Researcher: The target is a YdhG-like domain-containing protein from Bacteroidota: MAELKTKPENVDIKAFIDALPDEQRDDCNYLLKTMQKITGEKPEFWTGGMIGFGRYTYQGKTCSGEWFPLGFSPRKNYLSIYLLGYIDESDPLLTNLGKFKAGKGCLNIKRLSDIDKPVLEQIIKNNNKK

The starting design is an 81-residue minibinder: SEEDEIIFAAVKVFEILQDFVVNGSITEKQKKELREYAKKLGIEYDEDDDDQLYDLFVGFVVIFHSPEFIKKLDEYAEKNQ

Structure prediction before any mutation:
Amino acid sequence: MAELKTKPENVDIKAFIDALPDEQRDDCNYLLKTMQKITGEKPEFWTGGMIGFGRYTYQGKTCSGEWFPLGFSPRKNYLSIYLLGYIDESDPLLTNLGKFKAGKGCLNIKRLSDIDKPVLEQIIKNNNKK
Amino acid sequence: SEEDEIIFAAVKVFEILQDFVVNGSITEKQKKELREYAKKLGIEYDEDDDDQLYDLFVGFVVIFHSPEFIKKLDEYAEKNQ
């Protein structure tokens, strides 16, 4: 069965972020505040070092679970920003975002200084389907 | 069938990537299987870049949450009980 084993964990997010290198710490604190402000959701730490905002459920006969519609994770070499669905690089917002690499459900950036923060915030707002 | 083989490969890749995310590592046998099944799916990645494995896992979560894929997975499981 292809059921998710990743779940919200009881980890101190502030302590996790405070332990990061200085530049990642500042960038992650920005993402934490910005995503919480835009979504109105409390951040949750998920298995694998991912910080998510909100939850949705999916249900089939052979698989079920919860996931987050928005999140981020500081990785060794970049920050991953997780969004709903596949990334459409032809989106005019993405063409104006700055330096990034797109994955299947993520935007990977080295530093927030490499991107246009107002554009990123609009991408997050569009992802937040309130 | 060809569809069944693709679904099986997708499930195998997802399970291995999930083990990586949960445990922080995978075995050499799992690495070999991951290469095999990911190639069948046409997926490229650098197996020595842990960051790519996390991102690939999230991509599979997105796929597995789609209503169309859930339906195919349920049909596959029913046929192969």

Where does it sit?

Modeller: Binder helix 3 lies across the target's strands, meeting Trp67, Ser80, Tyr82 and nearby loops. Helix 1 rests against the target's N-terminal stretch around Leu4 and Lys5, while helix 4 meets its Gly60 to Cys63 loop. All structures and binding changes here are computed predictions, not measurements.

Researcher: What does p.Glu15Tyr/p.Val58Asn/p.Glu78Gln do?

Modeller: The modelled interaction gets weaker. Binder Tyr15 gains hydrogen bonds to the target's N-terminal backbone, but Gln78 loses the salt bridge to target Lys61. Binder Asn58 still touches target Tyr82, placing a polar amide where a hydrocarbon may fit better. Either could outweigh the gain.

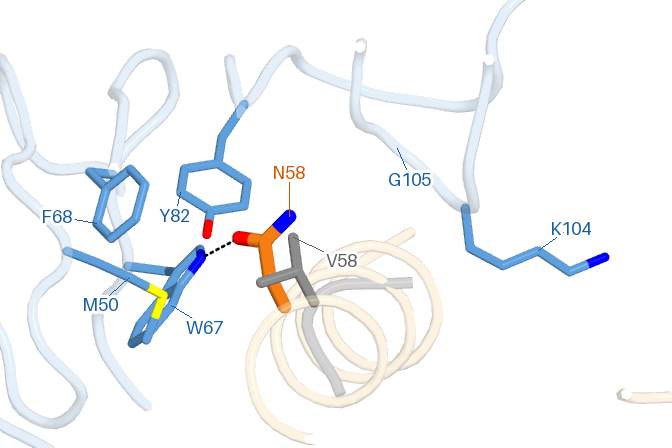
Substitution p.Val58Asn, with the old side chain gray, the new one orange, and target residues including Met50, Trp67 and Tyr82 blue. The close-ups each come from a single predicted structure, whose polar contacts are dashed; the text follows the consensus of the predictions, so the two can differ.

Researcher: And p.Asp55Asn/p.Phe57Ser, also from the start?

Modeller: This weakens the modelled interaction too. Binder Asn55 keeps hydrogen bonds to target Tyr78 and Ser80 but loses Asn108. Serine at binder position 57 gives up the ring's packing against target Leu4 and Thr6, probably leaving a gap.

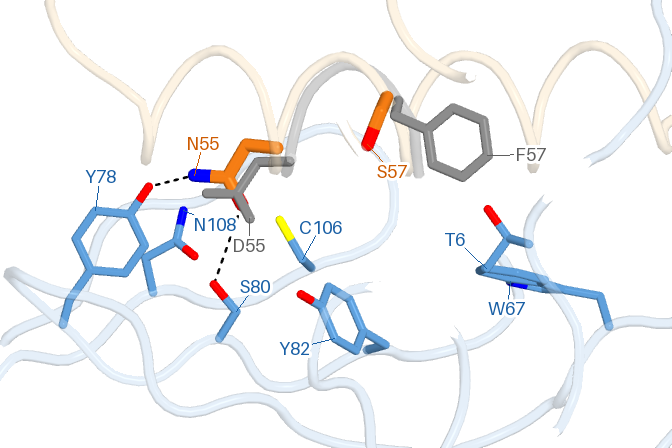
Substitutions p.Asp55Asn/p.Phe57Ser near target Thr6, Trp67, Tyr78, Ser80 and Asn108.

Researcher: What about p.Glu28Lys/p.Gly59Asp?

Modeller: The modelled interaction gets stronger, making this the best design so far. Binder Gly59 only grazed target Lys104, whereas aspartate rests against it and hydrogen-bonds to the backbone of Lys104 and Gly105. Binder Val58 also gains contact with target Gly105 and Cys106. A carboxylate suits backbone NH groups, and binder position 28 makes no lasting contact either way, so Asp59 is the likelier contributor, though no variant isolates it.

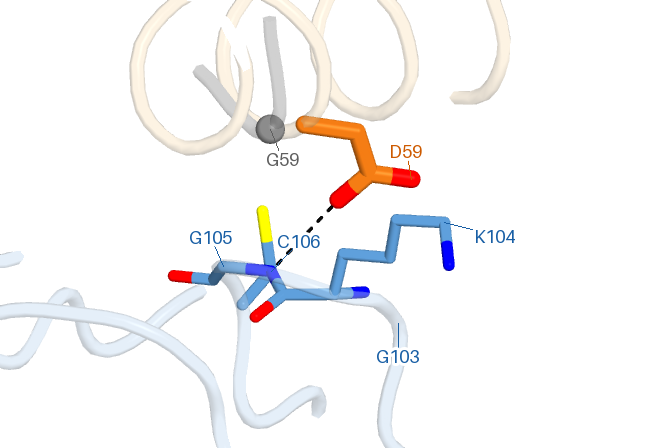
Substitution p.Gly59Asp beside target Gly103, Lys104, Gly105 and Cys106.

Researcher: With both carried forward, how does p.Asp55Asn/p.Val62Ile fare?

Modeller: It gives a much weaker modelled interaction. Binder Asn55 keeps its hydrogen bonds and adds target Ser80 as a partner. Binder Ile62 still meets target Gly85 and Tyr86 but loses Gly105, and binder Val58 loses its newly gained contacts. These modest changes do not readily explain so large a drop.

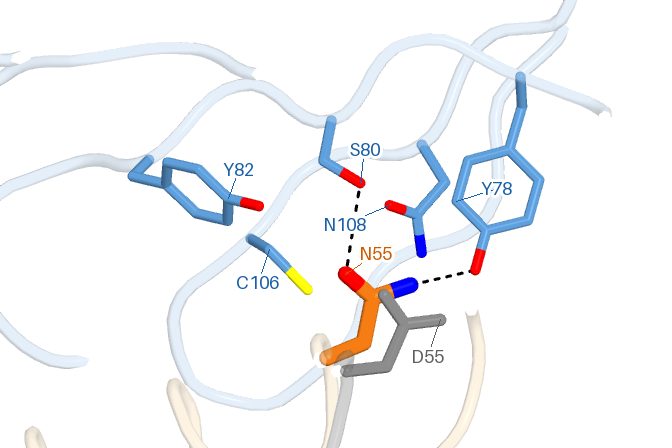
Substitution p.Asp55Asn among target Tyr78, Ser80, Cys106 and Asn108.

Researcher: What happens with p.Val22Ile/p.Val58Leu/p.Asp59Glu?

Modeller: The modelled interaction becomes far weaker. Binder Ile22 settles against target Lys5 and Thr47, while binder Leu58 trades target Gly105 and Cys106 for Met50. Binder Glu59 keeps the charge but loses the backbone hydrogen bonds to target Lys104 and Gly105, suggesting that side-chain length matters there.

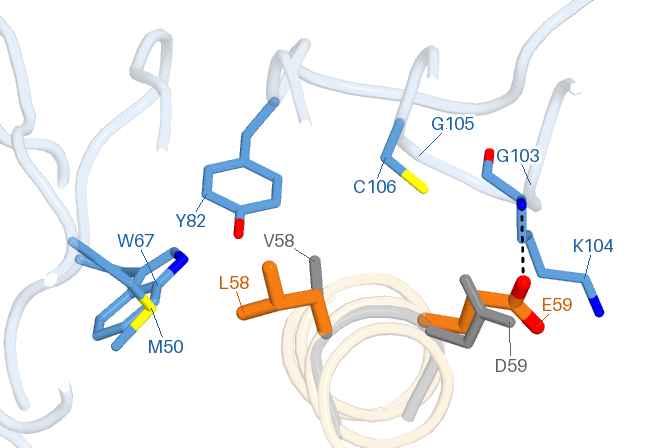
Substitutions p.Val58Leu/p.Asp59Glu near target Met50, Tyr82, Lys104 and Gly105.

Researcher: And p.Asp51Glu/p.Gln52Ile/p.Ala77Ile?

Modeller: The modelled interaction weakens sharply. Binder Glu51 still bonds to the backbone of target Lys76 but loses the hydrogen bonds to Asn77, perhaps because it is too long for that loop. The backbone of binder Ile52 bonds to target Tyr78, and binder Ile77 reaches target Met1, but binder Asp55 lets go of that tyrosine.

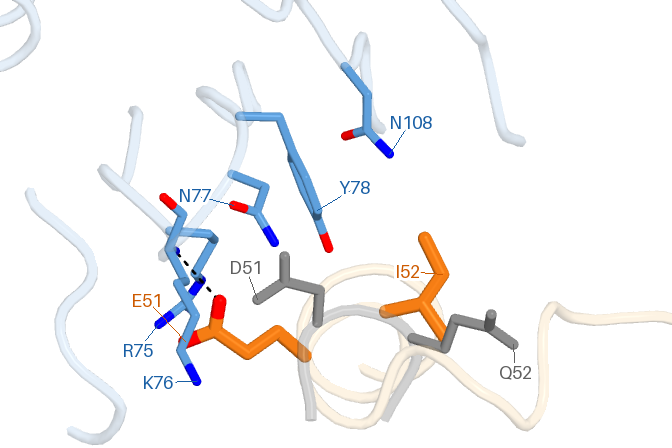
Substitutions p.Asp51Glu/p.Gln52Ile beside target Arg75, Lys76, Asn77 and Tyr78.

Researcher: What comes of p.Val62Asp/p.Leu73Phe/p.Asp74Trp?

Modeller: A far weaker modelled interaction, with the binder shifting position. Binder Trp74 loses the aspartate's hydrogen bonds to target Lys61 and Thr62, and binder Phe73 leaves target Cys63. Binder Asp62 only brushes target Leu84 and Gly85. A charge is probably costly where valine had packed against the target.

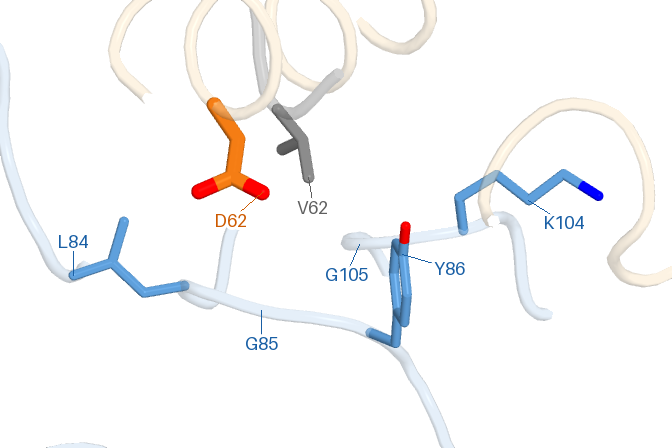
Substitution p.Val62Asp near target Leu84, Gly85, Tyr86 and Gly105.

Researcher: How about p.Ile26Leu/p.His65Ser/p.Leu73Tyr?

Modeller: Here the modelled interaction grows stronger, and all three join the best design so far. Binder Tyr73 keeps target Cys63 and adds Thr62. Binder Ser65 retains target Tyr58 while giving up Tyr56 and Trp67, and binder position 26 stays off the interface. Binder Phe57 and Val58 both gain target Met50. Broader loop coverage or closer seating of helix 3 may explain the gain, but the substitutions cannot be credited separately.

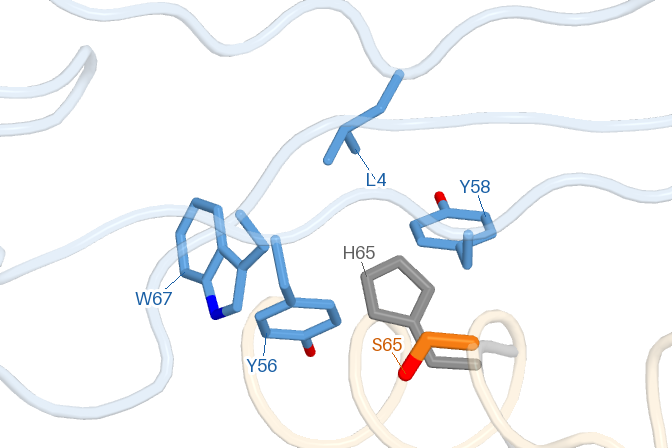
Substitution p.His65Ser among target Leu4, Tyr56, Tyr58 and Trp67.

Researcher: On that design, what does p.Asp59Thr/p.Asp74Gln do?

Modeller: It makes the modelled interaction much weaker. Binder Thr59 still touches target Lys104, and binder Gln74 target Lys61, but neither keeps the aspartates' hydrogen bonds. The salt bridge from binder Glu78 also disappears. Both target loops seem to favor a short carboxylate.

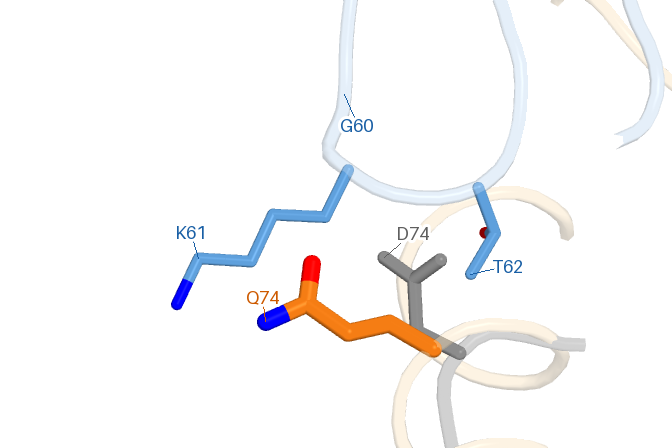
Substitution p.Asp74Gln beside target Gly60, Lys61 and Thr62.

Researcher: And p.Phe57Tyr/p.Ser65Gln?

Modeller: The modelled interaction stays about the same, so neither is kept. Binder Tyr57 hydrogen-bonds to target Thr6 and stays on Trp67 but loses Leu4 and Met50. Binder Gln65 adds a hydrogen bond to target Tyr56. New polar contacts may roughly balance lost packing.

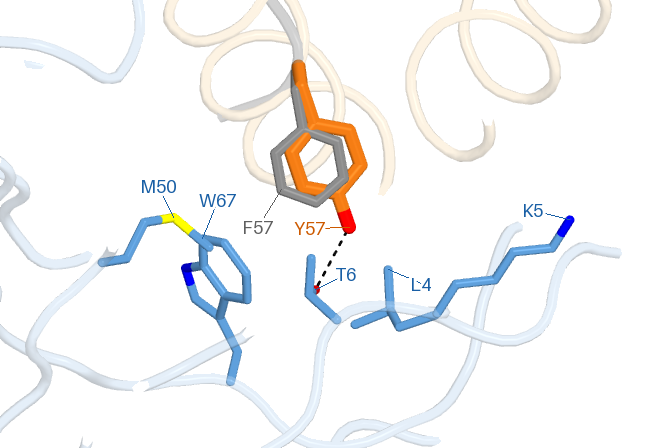
Substitution p.Phe57Tyr near target Leu4, Thr6, Met50 and Trp67.

Researcher: How does p.Val21Tyr/p.Tyr54Trp compare?

Modeller: Its modelled interaction is far weaker. Both larger side chains keep their neighbors and add contacts: binder Tyr21 reaches target Leu4 and hydrogen-bonds to Thr47, which binder Trp54 also touches. Yet the binder moves, separating its Phe14 from target Leu4 and its Gln18 from target Lys5. The added bulk may pry helix 1 out of place.

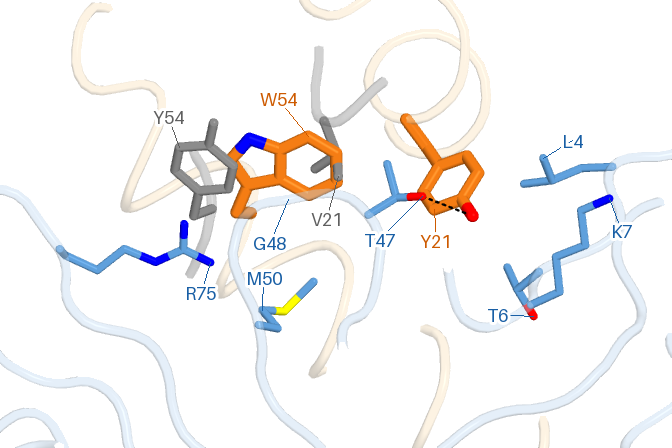
Substitutions p.Val21Tyr/p.Tyr54Trp around target Thr6, Thr47, Gly48 and Arg75.

Researcher: What about p.Ser65Tyr/p.Ser66Val/p.Tyr73Asn?

Modeller: That greatly weakens the modelled interaction. Binder Tyr65 leaves target Tyr58 for Leu4 and the backbone of Ala2, while binder Val66 meets target Gly85. Binder Asn73 scarcely reaches target Thr62 and Cys63, and binder Phe57 and Val58 lose target Met50. The lost packing plausibly outweighs the additions.

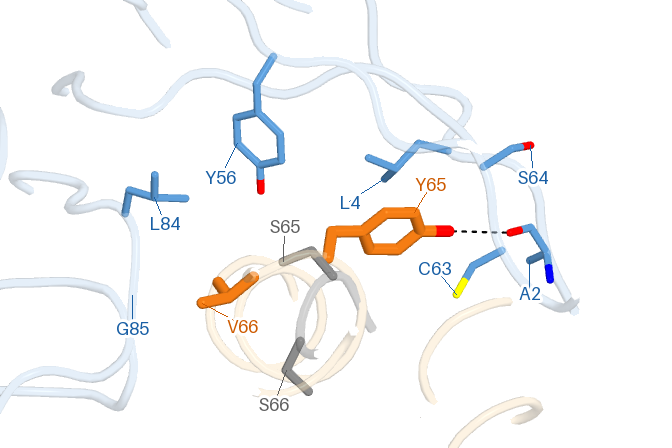
Substitutions p.Ser65Tyr/p.Ser66Val near target Ala2, Leu4, Tyr56 and Gly85.

Researcher: And p.Gln18Arg/p.Val61Asn?

Modeller: The modelled interaction gets much weaker. Binder Arg18 touches target Met1 and Leu4 but loses the backbone hydrogen bond to Lys5, whose salt bridge with binder Asp19 also goes. Binder Asn61 remains against target Trp67, although an amide probably suits that ring less well than valine does.

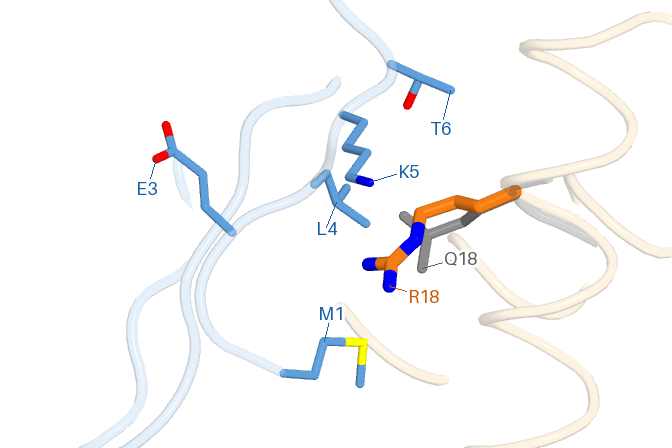
Substitution p.Gln18Arg beside target Met1, Leu4 and Lys5.

Researcher: What is the effect of p.Asp55Thr/p.Ala77His?

Modeller: The modelled interaction is essentially unchanged, and the best design so far stands. Binder Thr55 keeps hydrogen bonds to target Tyr78 and Asn108, though not Ser80. Binder His77 touches target Thr62 as alanine did. A negative charge at binder position 55 therefore seems dispensable, at least in this pairing.

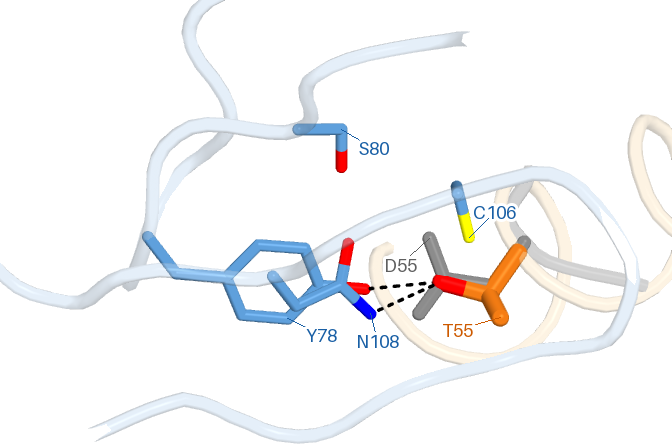
Substitution p.Asp55Thr among target Tyr78, Ser80, Cys106 and Asn108.

Researcher: How does p.Phe14Asn/p.Asp19Glu/p.Glu78Tyr fare?

Modeller: The modelled interaction is far weaker. Binder Asn14 loses the packing against target Leu4, and binder Glu19 and Tyr78 lose the salt bridges to target Lys5 and Lys61, respectively. The binder repositions, its Gln18 now bonding to target Lys61 and Thr62. Together, the lost contacts may have helped set its orientation.

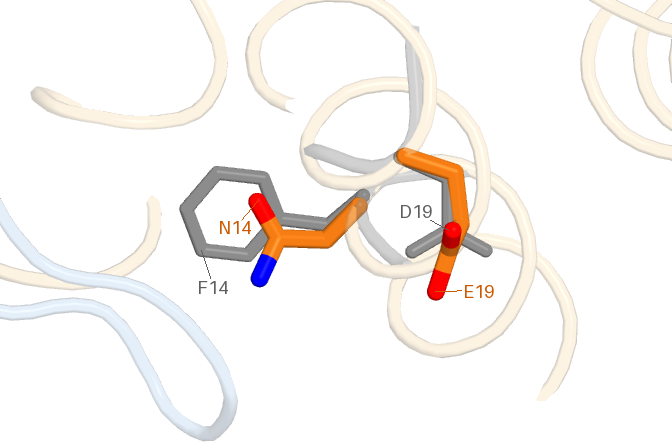
Substitutions p.Phe14Asn/p.Asp19Glu, with the old binder laid onto the new pose and no target residue close enough to draw.

Researcher: And p.Val58Leu/p.Glu78Gln?

Modeller: This variant weakens the modelled interaction. Binder Leu58 keeps target Met50 and Tyr82 but exchanges Cys106 for Trp67, and neutral Gln78 on the binder cannot form the salt bridge to target Lys61. Both substitutions appear in earlier variants predicted to be weaker, but never alone, so their shares are uncertain.

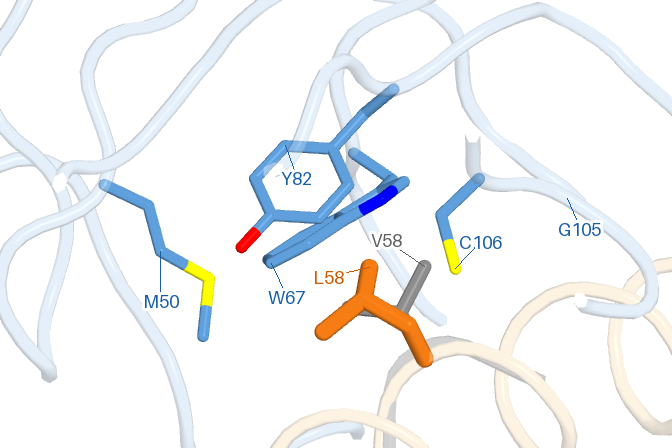
Substitution p.Val58Leu among target Met50, Trp67, Tyr82 and Cys106.

Researcher: What does p.Val22Glu/p.Ser65Leu/p.Tyr76Phe do?

Modeller: It leaves the modelled interaction much weaker. Binder position 22 still only skims target Lys5 and Thr47, and binder position 76 remains out of contact. Binder Leu65 adds target Tyr56 and Trp67, while binder Asp51, Asp55 and Phe57 lose some packing. Leucine may unsettle helix 3, but size alone is a poor explanation, since the glutamine variant is tolerated.

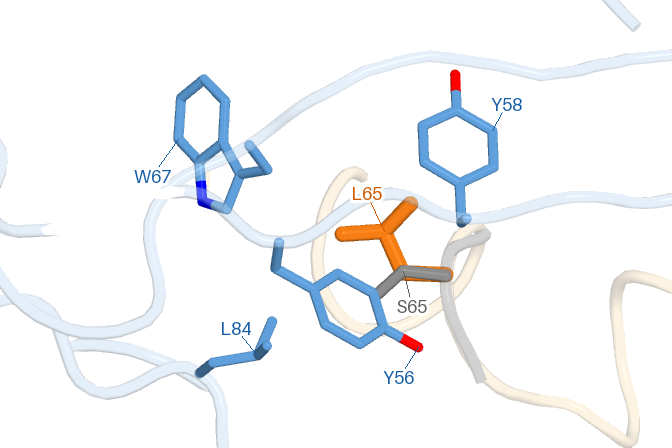
Substitution p.Ser65Leu near target Tyr56, Tyr58, Trp67 and Leu84.

Researcher: Which design is best overall?

Modeller: The one carrying p.Ile26Leu/p.Glu28Lys/p.Gly59Asp/p.His65Ser/p.Leu73Tyr. Its modelled interaction is far stronger than the starting design's, and its interface is predicted with confidence.

Its sequence is: SEEDEIIFAAVKVFEILQDFVVNGSLTKKQKKELREYAKKLGIEYDEDDDDQLYDLFVDFVVIFSSPEFIKKYDEYAEKNQ

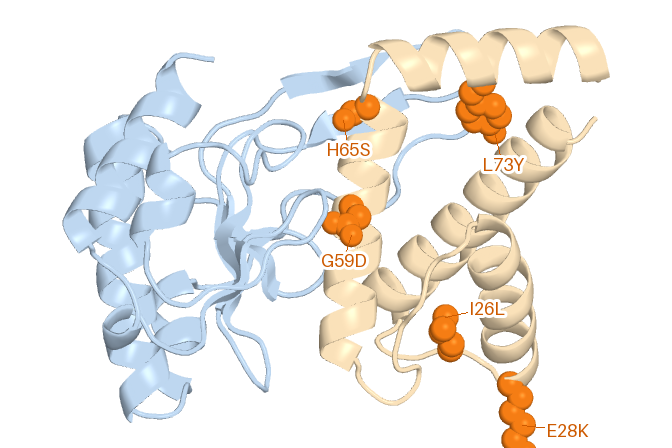
The whole final complex, with the target pale blue, the binder pale orange and side chains that differ from the start as orange spheres.

Researcher: So what does this target want from a binder?

Modeller: The predictions favor short carboxylates that hydrogen-bond to loop backbones: binder Asp51 at target Lys76 and Asn77, binder Asp59 at target Lys104 and Gly105, and binder Asp74 at target Lys61 and Thr62. Binder position 55 accepts aspartate or threonine for bonding to target Tyr78 and Asn108, whereas both asparagine variants are predicted weaker.

Across target Met50, Trp67, Tyr82 and the adjoining loop, they favor an aromatic ring at binder position 57 and compact hydrophobic valines at 58, 61 and 62. Serine, or possibly glutamine, suits binder position 65, and tyrosine at 73 covers target Thr62 and Cys63. At the edges, binder Phe14 and Gln18 hold the target's N-terminal stretch, while binder Asp19 and Glu78 pair with target Lys5 and Lys61.

Because the substitutions come in groups, each preference is an inference. On the binder, the predictions argue against lengthening or replacing the loop-binding aspartates, making the central valines polar, enlarging positions 21 and 54 together, placing leucine or tyrosine at 65, and giving up the salt bridges. They favor preserving these contacts over adding new ones at their expense.